Our target was a bacterial DUF3368 domain-containing protein, with this sequence: MGLGRELEAVADAGPLIHLGEIGALPLLAVFRAIHVPDGVWAETVGAGRVSADDLESVGTVQRHAINAALLRPFIKEYGLDRLHPGESECLFLCRRIDVPLLLADDLAARDAARRQGIRSVGSLGIVVRAFHLGRLSLAEAEGRIRRLHRVSSLFVTQAIADLAIEQLRRV

We started from this 66-residue minibinder: DKSKERLELLFKSAKLIKLYMKGPKDFSPEEKKEAQEIMKKFNITNPKDFEVFEYFLEDIKFLYLA

Folding the sequences together gives this model.
């Protein structure tokens, strides 16, 4: 499994939005490349939910047009009809460019990834990874985790936030 | 590493909770108490809550990737 800054990932809308809400988009720099399907870009940046400047400032974001004629049979093959279009594009892209890591917070997207052998990581995992890689101090990581709970639209309970912080403090 | 051991124990308890939620089984009083206490602490009242809990545990596990 990739260690340090060797990982590439495909990003679903959830982590982009939730990290953006807490001012933590720069943490995406822990990944060597962040691949964003155009559908996810439209849903986030296009819809004004994520700042284009902030996302592009990460420095490793690459946009991908997704061929609808290839996506449609993929959706049928893997039973993805109930996913949001951006999520289907993400899973398709993971396979097309051989990047078996999806950044996603949505339960349905994470379940679909798991069934296909694609690893998923949520916003909380990105903060924890950034701490592990030394990009955040303990205090900064604790602050980001608390903001995911208190500020972001991601459903992170107090108990989960406390568990994560406890783990950071004991490393 | 006691922190890693604690997280590993929580993953083990999650497997117990998963079985407990599927229906009545021959669980010891200790196993029932453990499952119920963790479910209460993390507000796990249905399978969806449990899936959310499991994915957050996976996210926290990234702390220990070398």
């Amino acid at each position: 499994m990739g260690l340090g800054r060797e990982l590439e990932a495909v990003a679903d809308a959830g982590p982009l939005i939730h990290l953006g809400e807490i001012g933590a988009l720069p943490l995406l720099a822990v990944f060597r490349a962040i691949h964003v399907p155009d559908g996810v870009w439209a849903e986030t940046v296009g819809a004004g939910r994520v700042s284009a400047d902030d996302l592009e400032s990460v420095g490793t974001v690459q946009r991908h047009a997704i061929n609808a004629a290839l996506l449609r049979p993929f959706i049928k093959e893997y039973g993805l009809d109930r996913l949001h279009p951006g999520e289907s594009e993400c899973l398709f892209l993971c396979r097309r460019i051989d990047v078996p890591l999806l950044l996603a917070d949505d339960l349905a997207a994470r379940d679909a990834a798991r069934r296909q052998g694609i690893r998923s990581v949520g916003s909380l995992g990105i903060v924890v990874r950034a701490f592990h890689l030394g990009r955040l101090s303990l205090a900064e990581a604790e602050g980001r985790i608390r903001r995911l709970h208190r500020v972001s639209s991601l459903f992170v309970t107090q108990a989960i936030a406390d568990l994560a912080i406890e783990q950071l403090r004991r490393v | 590493d006691k922190s890693k051991e604690r997280l590993e124990l929580l993953f083990k308890s999650a497997k117990l909770i998963k079985l407990y939620m599927k229906g009545p089984k021959d669980f010891s009083p200790e196993e029932k108490k453990e499952a119920q206490e963790i479910m209460k602490k993390f507000n796990i009242t249905n399978p969806k809550d449990f899936e959310v809990f499991e994915y957050f545990l996976e996210d926290i596990k990234f702390l220990y990737l070398a």

All the structures and outcomes that follow were predicted by computer, and none was tested in the laboratory.

When V52H was introduced into the third helix of the starting binder, predicted binding improved. The valine had only grazed the target's L107, whereas the histidine rested against both L107 and F155. The larger ring probably spanned a surface that valine was too short to cover. Although the binder's F62 lost contact with the target's G125, this became the best design so far, and H52 was carried forward.

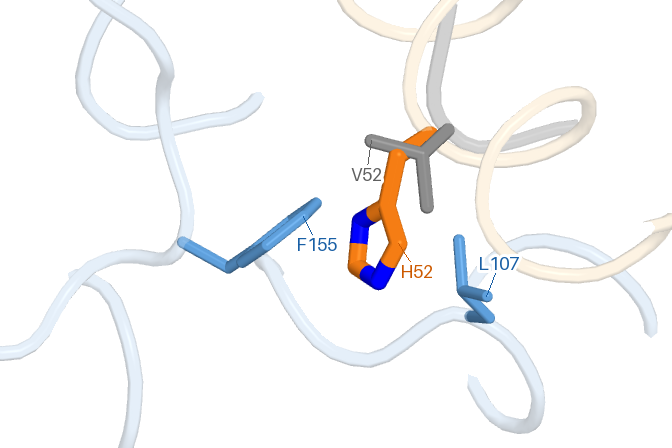
Here is V52H beside the target's L107 and F155, with the old side chain in gray, the new one in orange and target residues in blue. Throughout, dashed lines are the polar contacts of just the one model drawn; a bond that most other predictions lack is treated as absent in the text.

Y64L, at the end of the same helix, weakened predicted binding. The tyrosine had leaned on the target's Q167 and hydrogen-bonded to it, but leucine found no lasting partner. The binder also lost the hydrogen bonds from its S3 to Q167 and from its Y55 to the target's R114. This spot seemed to suit the reach and polar tip of tyrosine, and Y64 stayed.

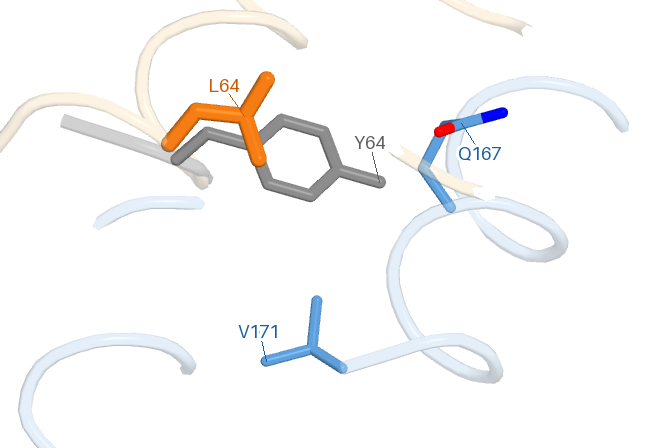
Y64L is shown with the target's Q167 and V171.

The binder was next changed by D59E, and what followed was a large drop in predicted binding. From the third helix, D59 had formed a salt bridge with the target's R110, hydrogen-bonded to the backbone of G122, and nestled against G122, L124 and G125. Glutamate kept the salt bridge and even added a bond to the G125 backbone, but it lost L124, and the binder's L63 lost its backbone bond to the target's H132. Since the charge was the same, the extra length was the likely problem.

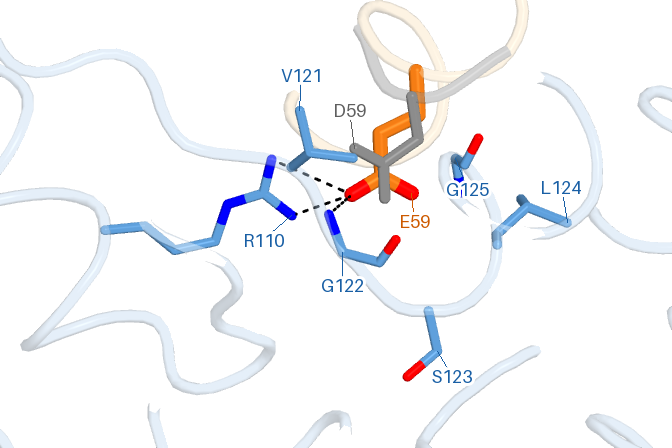
D59E appears with the target's R110 and the stretch from V121 to G125.

The binder with E51Q roughly matched the best design so far in predicted binding. In the third helix, E51 had touched the target's L107 while holding its negative charge near that of D111. Glutamine kept the L107 contact and hydrogen-bonded to D111. That sounds helpful, but the binder's Y55 lost its bond to the target's R114, perhaps cancelling the gain. The replacement was not kept.

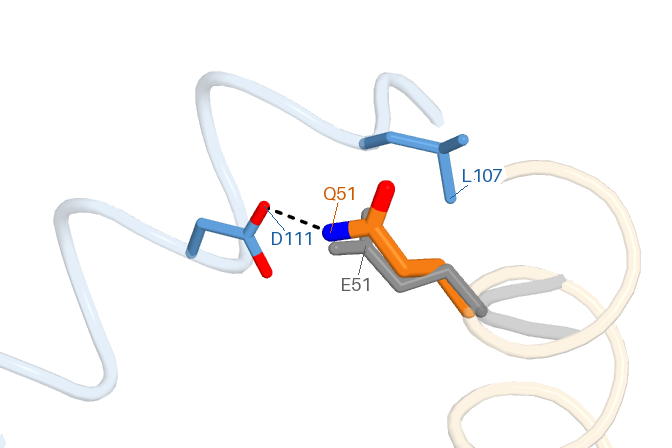
E51Q is drawn beside the target's L107 and D111.

The modelled grip of the L65M design neither tightened nor loosened appreciably. In the binder's tail, L65 had used its backbone to hydrogen-bond to the target's R129 and H132. Methionine kept the H132 bond, lost the other and reached the target's R119, while the binder's L7 came away from the target's Q167. It looked like an even trade, and L65 remained.

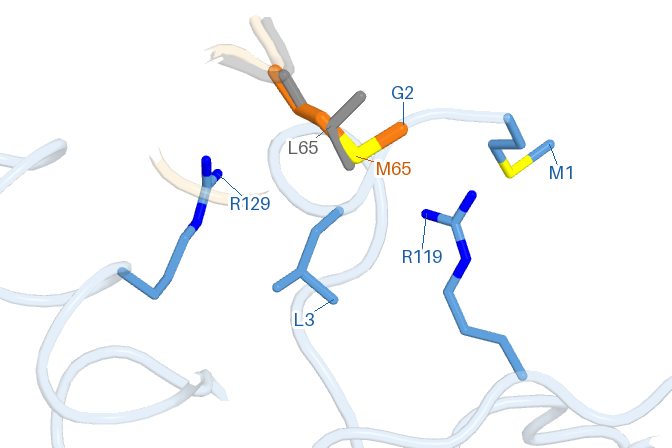
This view shows L65M with the target's M1, R119 and R129.

When D59Q was introduced into the best design so far, predicted binding declined sharply. Glutamine hydrogen-bonded to the target's backbone at G122, L124 and G125, but without a charge it could form no salt bridge with R110. The binder's Y55 also exchanged its bonds to the target's R110 and D111 for bonds to the backbone of A104 and G122. Taken with the glutamate result, this suggested that position 59 needed both a negative charge and a short side chain.

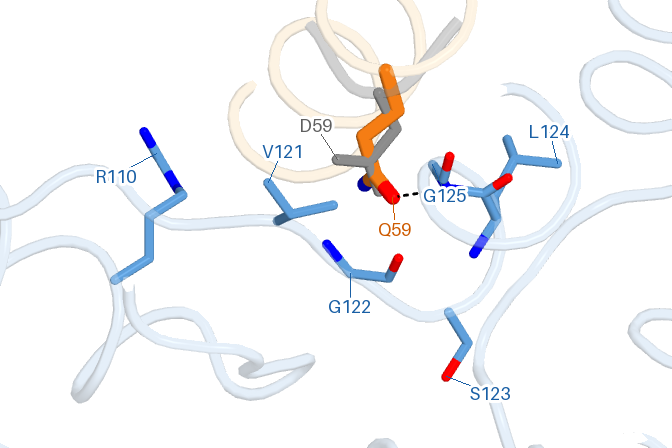
D59Q is shown with the target's R110, G122, L124 and G125.

E51G/L57D/Y64F greatly weakened predicted binding. Beforehand, these third-helix positions had respectively touched the target's L107, brushed L163 and hydrogen-bonded to Q167. Afterwards the binder could not be placed reliably, so there were no new contacts to read. Glycine can destabilize a helix, aspartate is a poor neighbour for leucine, and phenylalanine lacks tyrosine's hydroxyl. Any of those might have contributed.

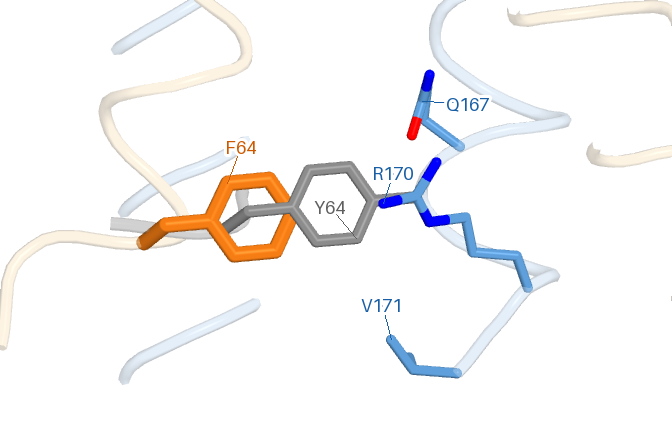
Y64F appears with the target's Q167, R170 and V171.

The binder was then changed by K48V, with essentially no net effect on computed binding. Early in the third helix, the lysine had lain against the target's L107, which the shorter valine scarcely reached. That contact apparently contributed little, and the design was not taken further.

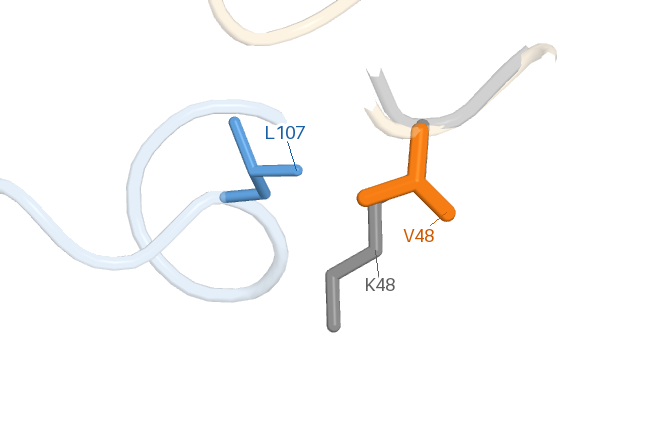
K48V is drawn next to the target's L107.

The binder with H52S/Y55D/D59G fell far short of the best design so far in predicted binding. H52 had covered the target's L107 and F155, Y55 had hydrogen-bonded to R110, D111 and R114, and D59 had paired with R110. No dependable binding arrangement emerged for the new design. Removing two rings and a salt bridge plausibly stripped this face of the helix, though we could not apportion the loss among the replacements.

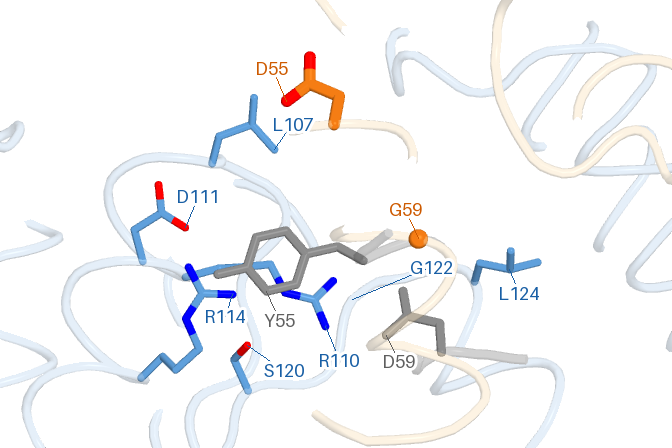
Y55D and D59G are overlaid on the earlier design's pose, with the target's L107, R110, D111, R114 and G122.

With K4E/E51V/D59K, the binder's modelled grip loosened drastically. K4, in the first helix, had only skimmed the target's Q167, and E51 had touched L107. The new complex was too uncertain to supply contacts. Lysine at 59 would bring a long, positive side chain toward the target's positive R110, making it the natural suspect given the earlier results there, but it was never tried alone.

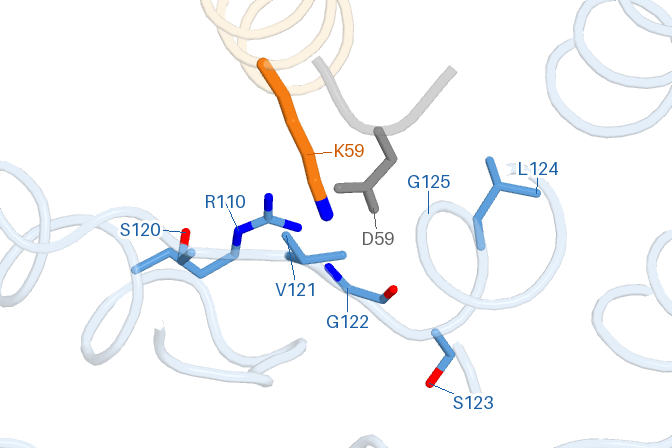
D59K is overlaid on the earlier design's pose, beside the target's R110 and S120 through G125.

When F42I/E51A/F62M was introduced, predicted binding declined steeply. From the second helix, F42 had covered the target's A159, I160 and L163, while isoleucine merely brushed A159 and L163. Alanine at 51 still touched the target's L107. At binder position 62, in the third helix, methionine kept the target's V121 but traded R119 for G125, V128 and R129. The binder's F56 also shifted from the target's F155 and V156 toward L163 and A164. Losing aromatic bulk may have unsettled the packing, although no single replacement could be blamed.

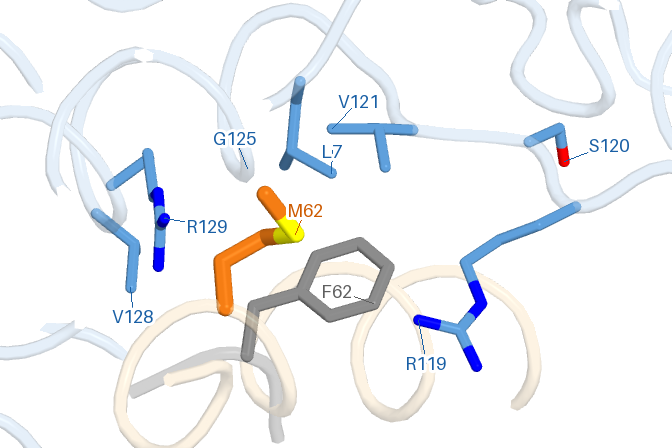
F62M is shown among the target's R119, V121, G125, V128 and R129.

S3A improved predicted binding. Near the start of the binder's first helix, serine and alanine both made a backbone hydrogen bond to the target's Q167 and lay against R170, so the contacts did not explain the gain. Alanine's stronger preference for helices was one possibility. This became the best design so far, carrying A3 along with H52.

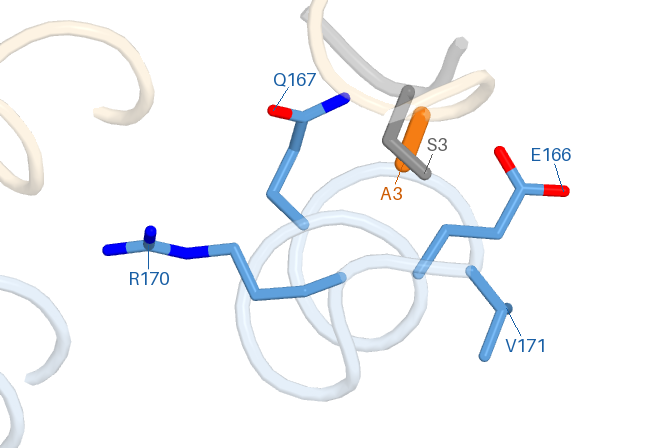
S3A appears with the target's E166, Q167, R170 and V171.

That binder was changed by K22E/H52R/L63A, and computed binding came out about the same. Binder position 22 had no stable contact either way, and arginine at 52 reached the target's L107 and F155. L63, in the third helix, had sat among the target's V128, F131, H132, Q167 and L168, whereas alanine touched only V128 and R129. New contacts elsewhere, including the binder's K2 with the target's V171, may have compensated. None of these replacements was kept.

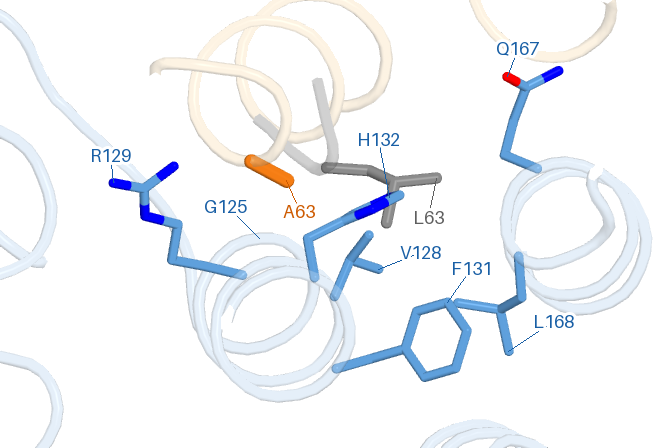
L63A is drawn with the target's V128, R129, F131, H132, Q167 and L168.

The binder with R6F underperformed the best design so far in predicted binding. From the first helix, R6 had formed a salt bridge with the target's E166. Phenylalanine gave that up and settled against the target's L163. In this setting, the new hydrophobic contact apparently did not repay the lost charge pair, and the design was set aside.

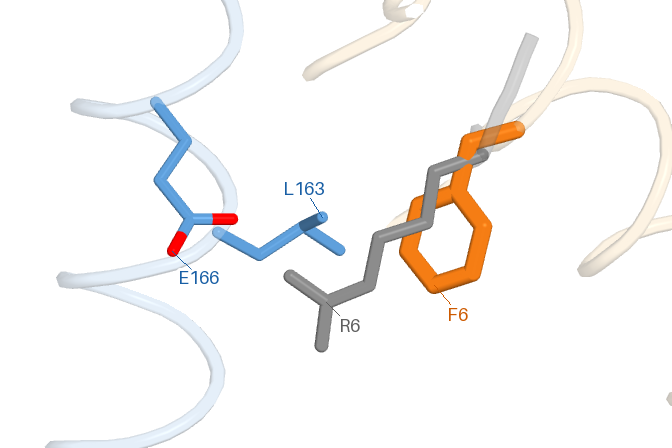
This view shows R6F with the target's L163 and E166.

The predicted grip of the L7N/F42I/D59E design loosened greatly. The binder's L7, in the first helix, had touched the target's Q167, F42 had covered the patch around I160, and D59 had paired with R110. The new design had no trustworthy placement on the target. D59E had been very costly alone and might have been enough here, while the shares of the other two remained unknown.

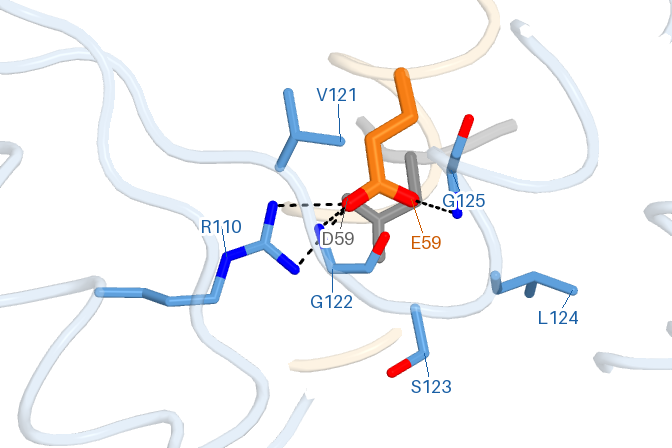
D59E is shown beside the target's R110, G122, L124 and G125.

When L63M was introduced into the best design so far, predicted binding held about steady. Methionine kept leucine's packing partners, added the target's V171, and moved its backbone hydrogen bond from H132 to R129. The binder's F62 also picked up the target's F31. The two hydrophobic side chains seemed to serve about equally well here, and the best design so far was unchanged.

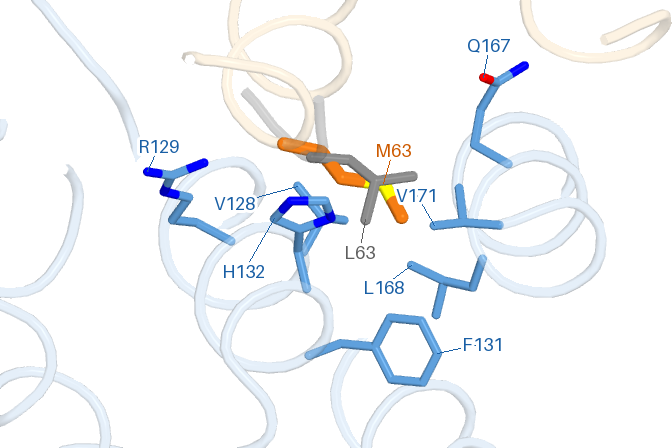
L63M appears with the target's V128, R129, H132, L168 and V171.

A3L/K4H/L10V, all in the first helix, weakened predicted binding. Leucine at 3 lost alanine's hold on the target's Q167 and R170, histidine at 4 lost lysine's faint touch on Q167, and valine at 10 still met L163. The binder's L7 also let go of Q167. The start of this helix may have accommodated a bulky residue poorly, but the design did not isolate A3L, and none of the three was kept.

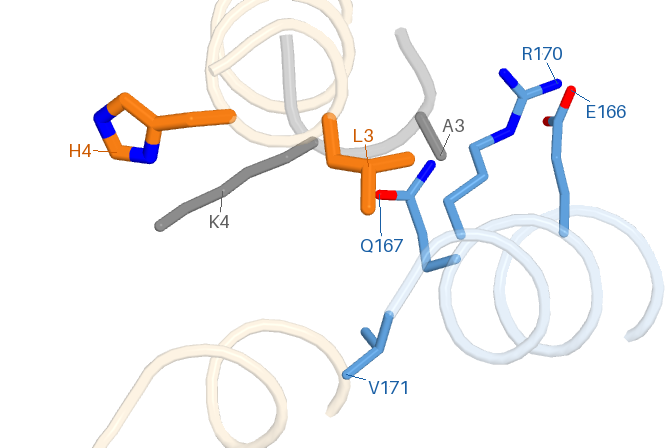
A3L and K4H are drawn with the target's E166, Q167, R170 and V171.

The binder was changed by R6F/N43E/L63M, and what followed was stronger predicted binding. Position 6 again lost its salt bridge, but this time the ring lay along the target's E166, Q167 and R170. In the binder's loop after the second helix, E43 reached the target's A159, where asparagine had made no stable contact. M63 kept the target's V128, H132 and L168, left F131 and Q167, and bonded through its backbone to R129. Meanwhile the binder's F62 gained the target's L7, F31 and L101, and its F42 lost A159 and I160. Since R6F alone had hurt and L63M alone had changed little, the gain presumably came from N43E or from the combination. All three were kept.

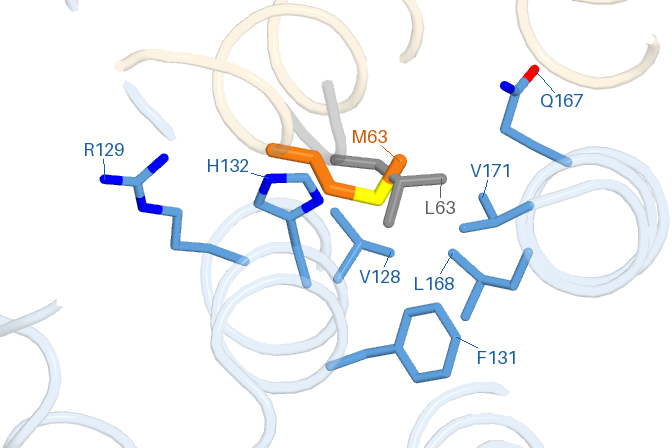
L63M is shown among the target's V128, R129, F131, H132, Q167 and L168.

That design was the best overall. It carried S3A/R6F/N43E/V52H/L63M, had a confidently modelled interface, and was predicted to bind far better than the starting binder. Here is its sequence: DKAKEFLELLFKSAKLIKLYMKGPKDFSPEEKKEAQEIMKKFEITNPKDFEHFEYFLEDIKFMYLA

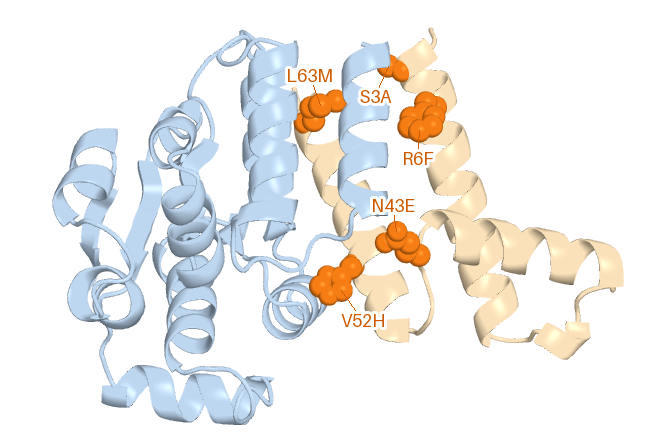
The whole final complex has the target in pale blue and the binder in pale orange, with side chains that differ from the start as orange spheres.

So what did this target want from a binder? Most clearly, the predictions favored aspartate at binder position 59, short and negatively charged, pairing with the target's R110 while fitting against the backbone near G122. Along the same helix, they preferred histidine to valine at 52, over the target's L107 and F155, and tyrosine to leucine at 64, beside Q167. The best design also retained Y55, hydrogen-bonding to the target's D111, the hydrophobic F56 and I60, and aromatic rings at 42 and 62, though none of these was varied alone. Binder position 63 accepted leucine or methionine, and positions 48, 51 and 65 tolerated the single replacements tried.

Away from that helix, the predictions favored a small alanine at binder position 3, and phenylalanine at 6 only in the company of E43 and M63. They argued against giving up the R6 salt bridge in isolation, against removing several aromatic contacts at once, and above all against lengthening or neutralizing the aspartate at 59.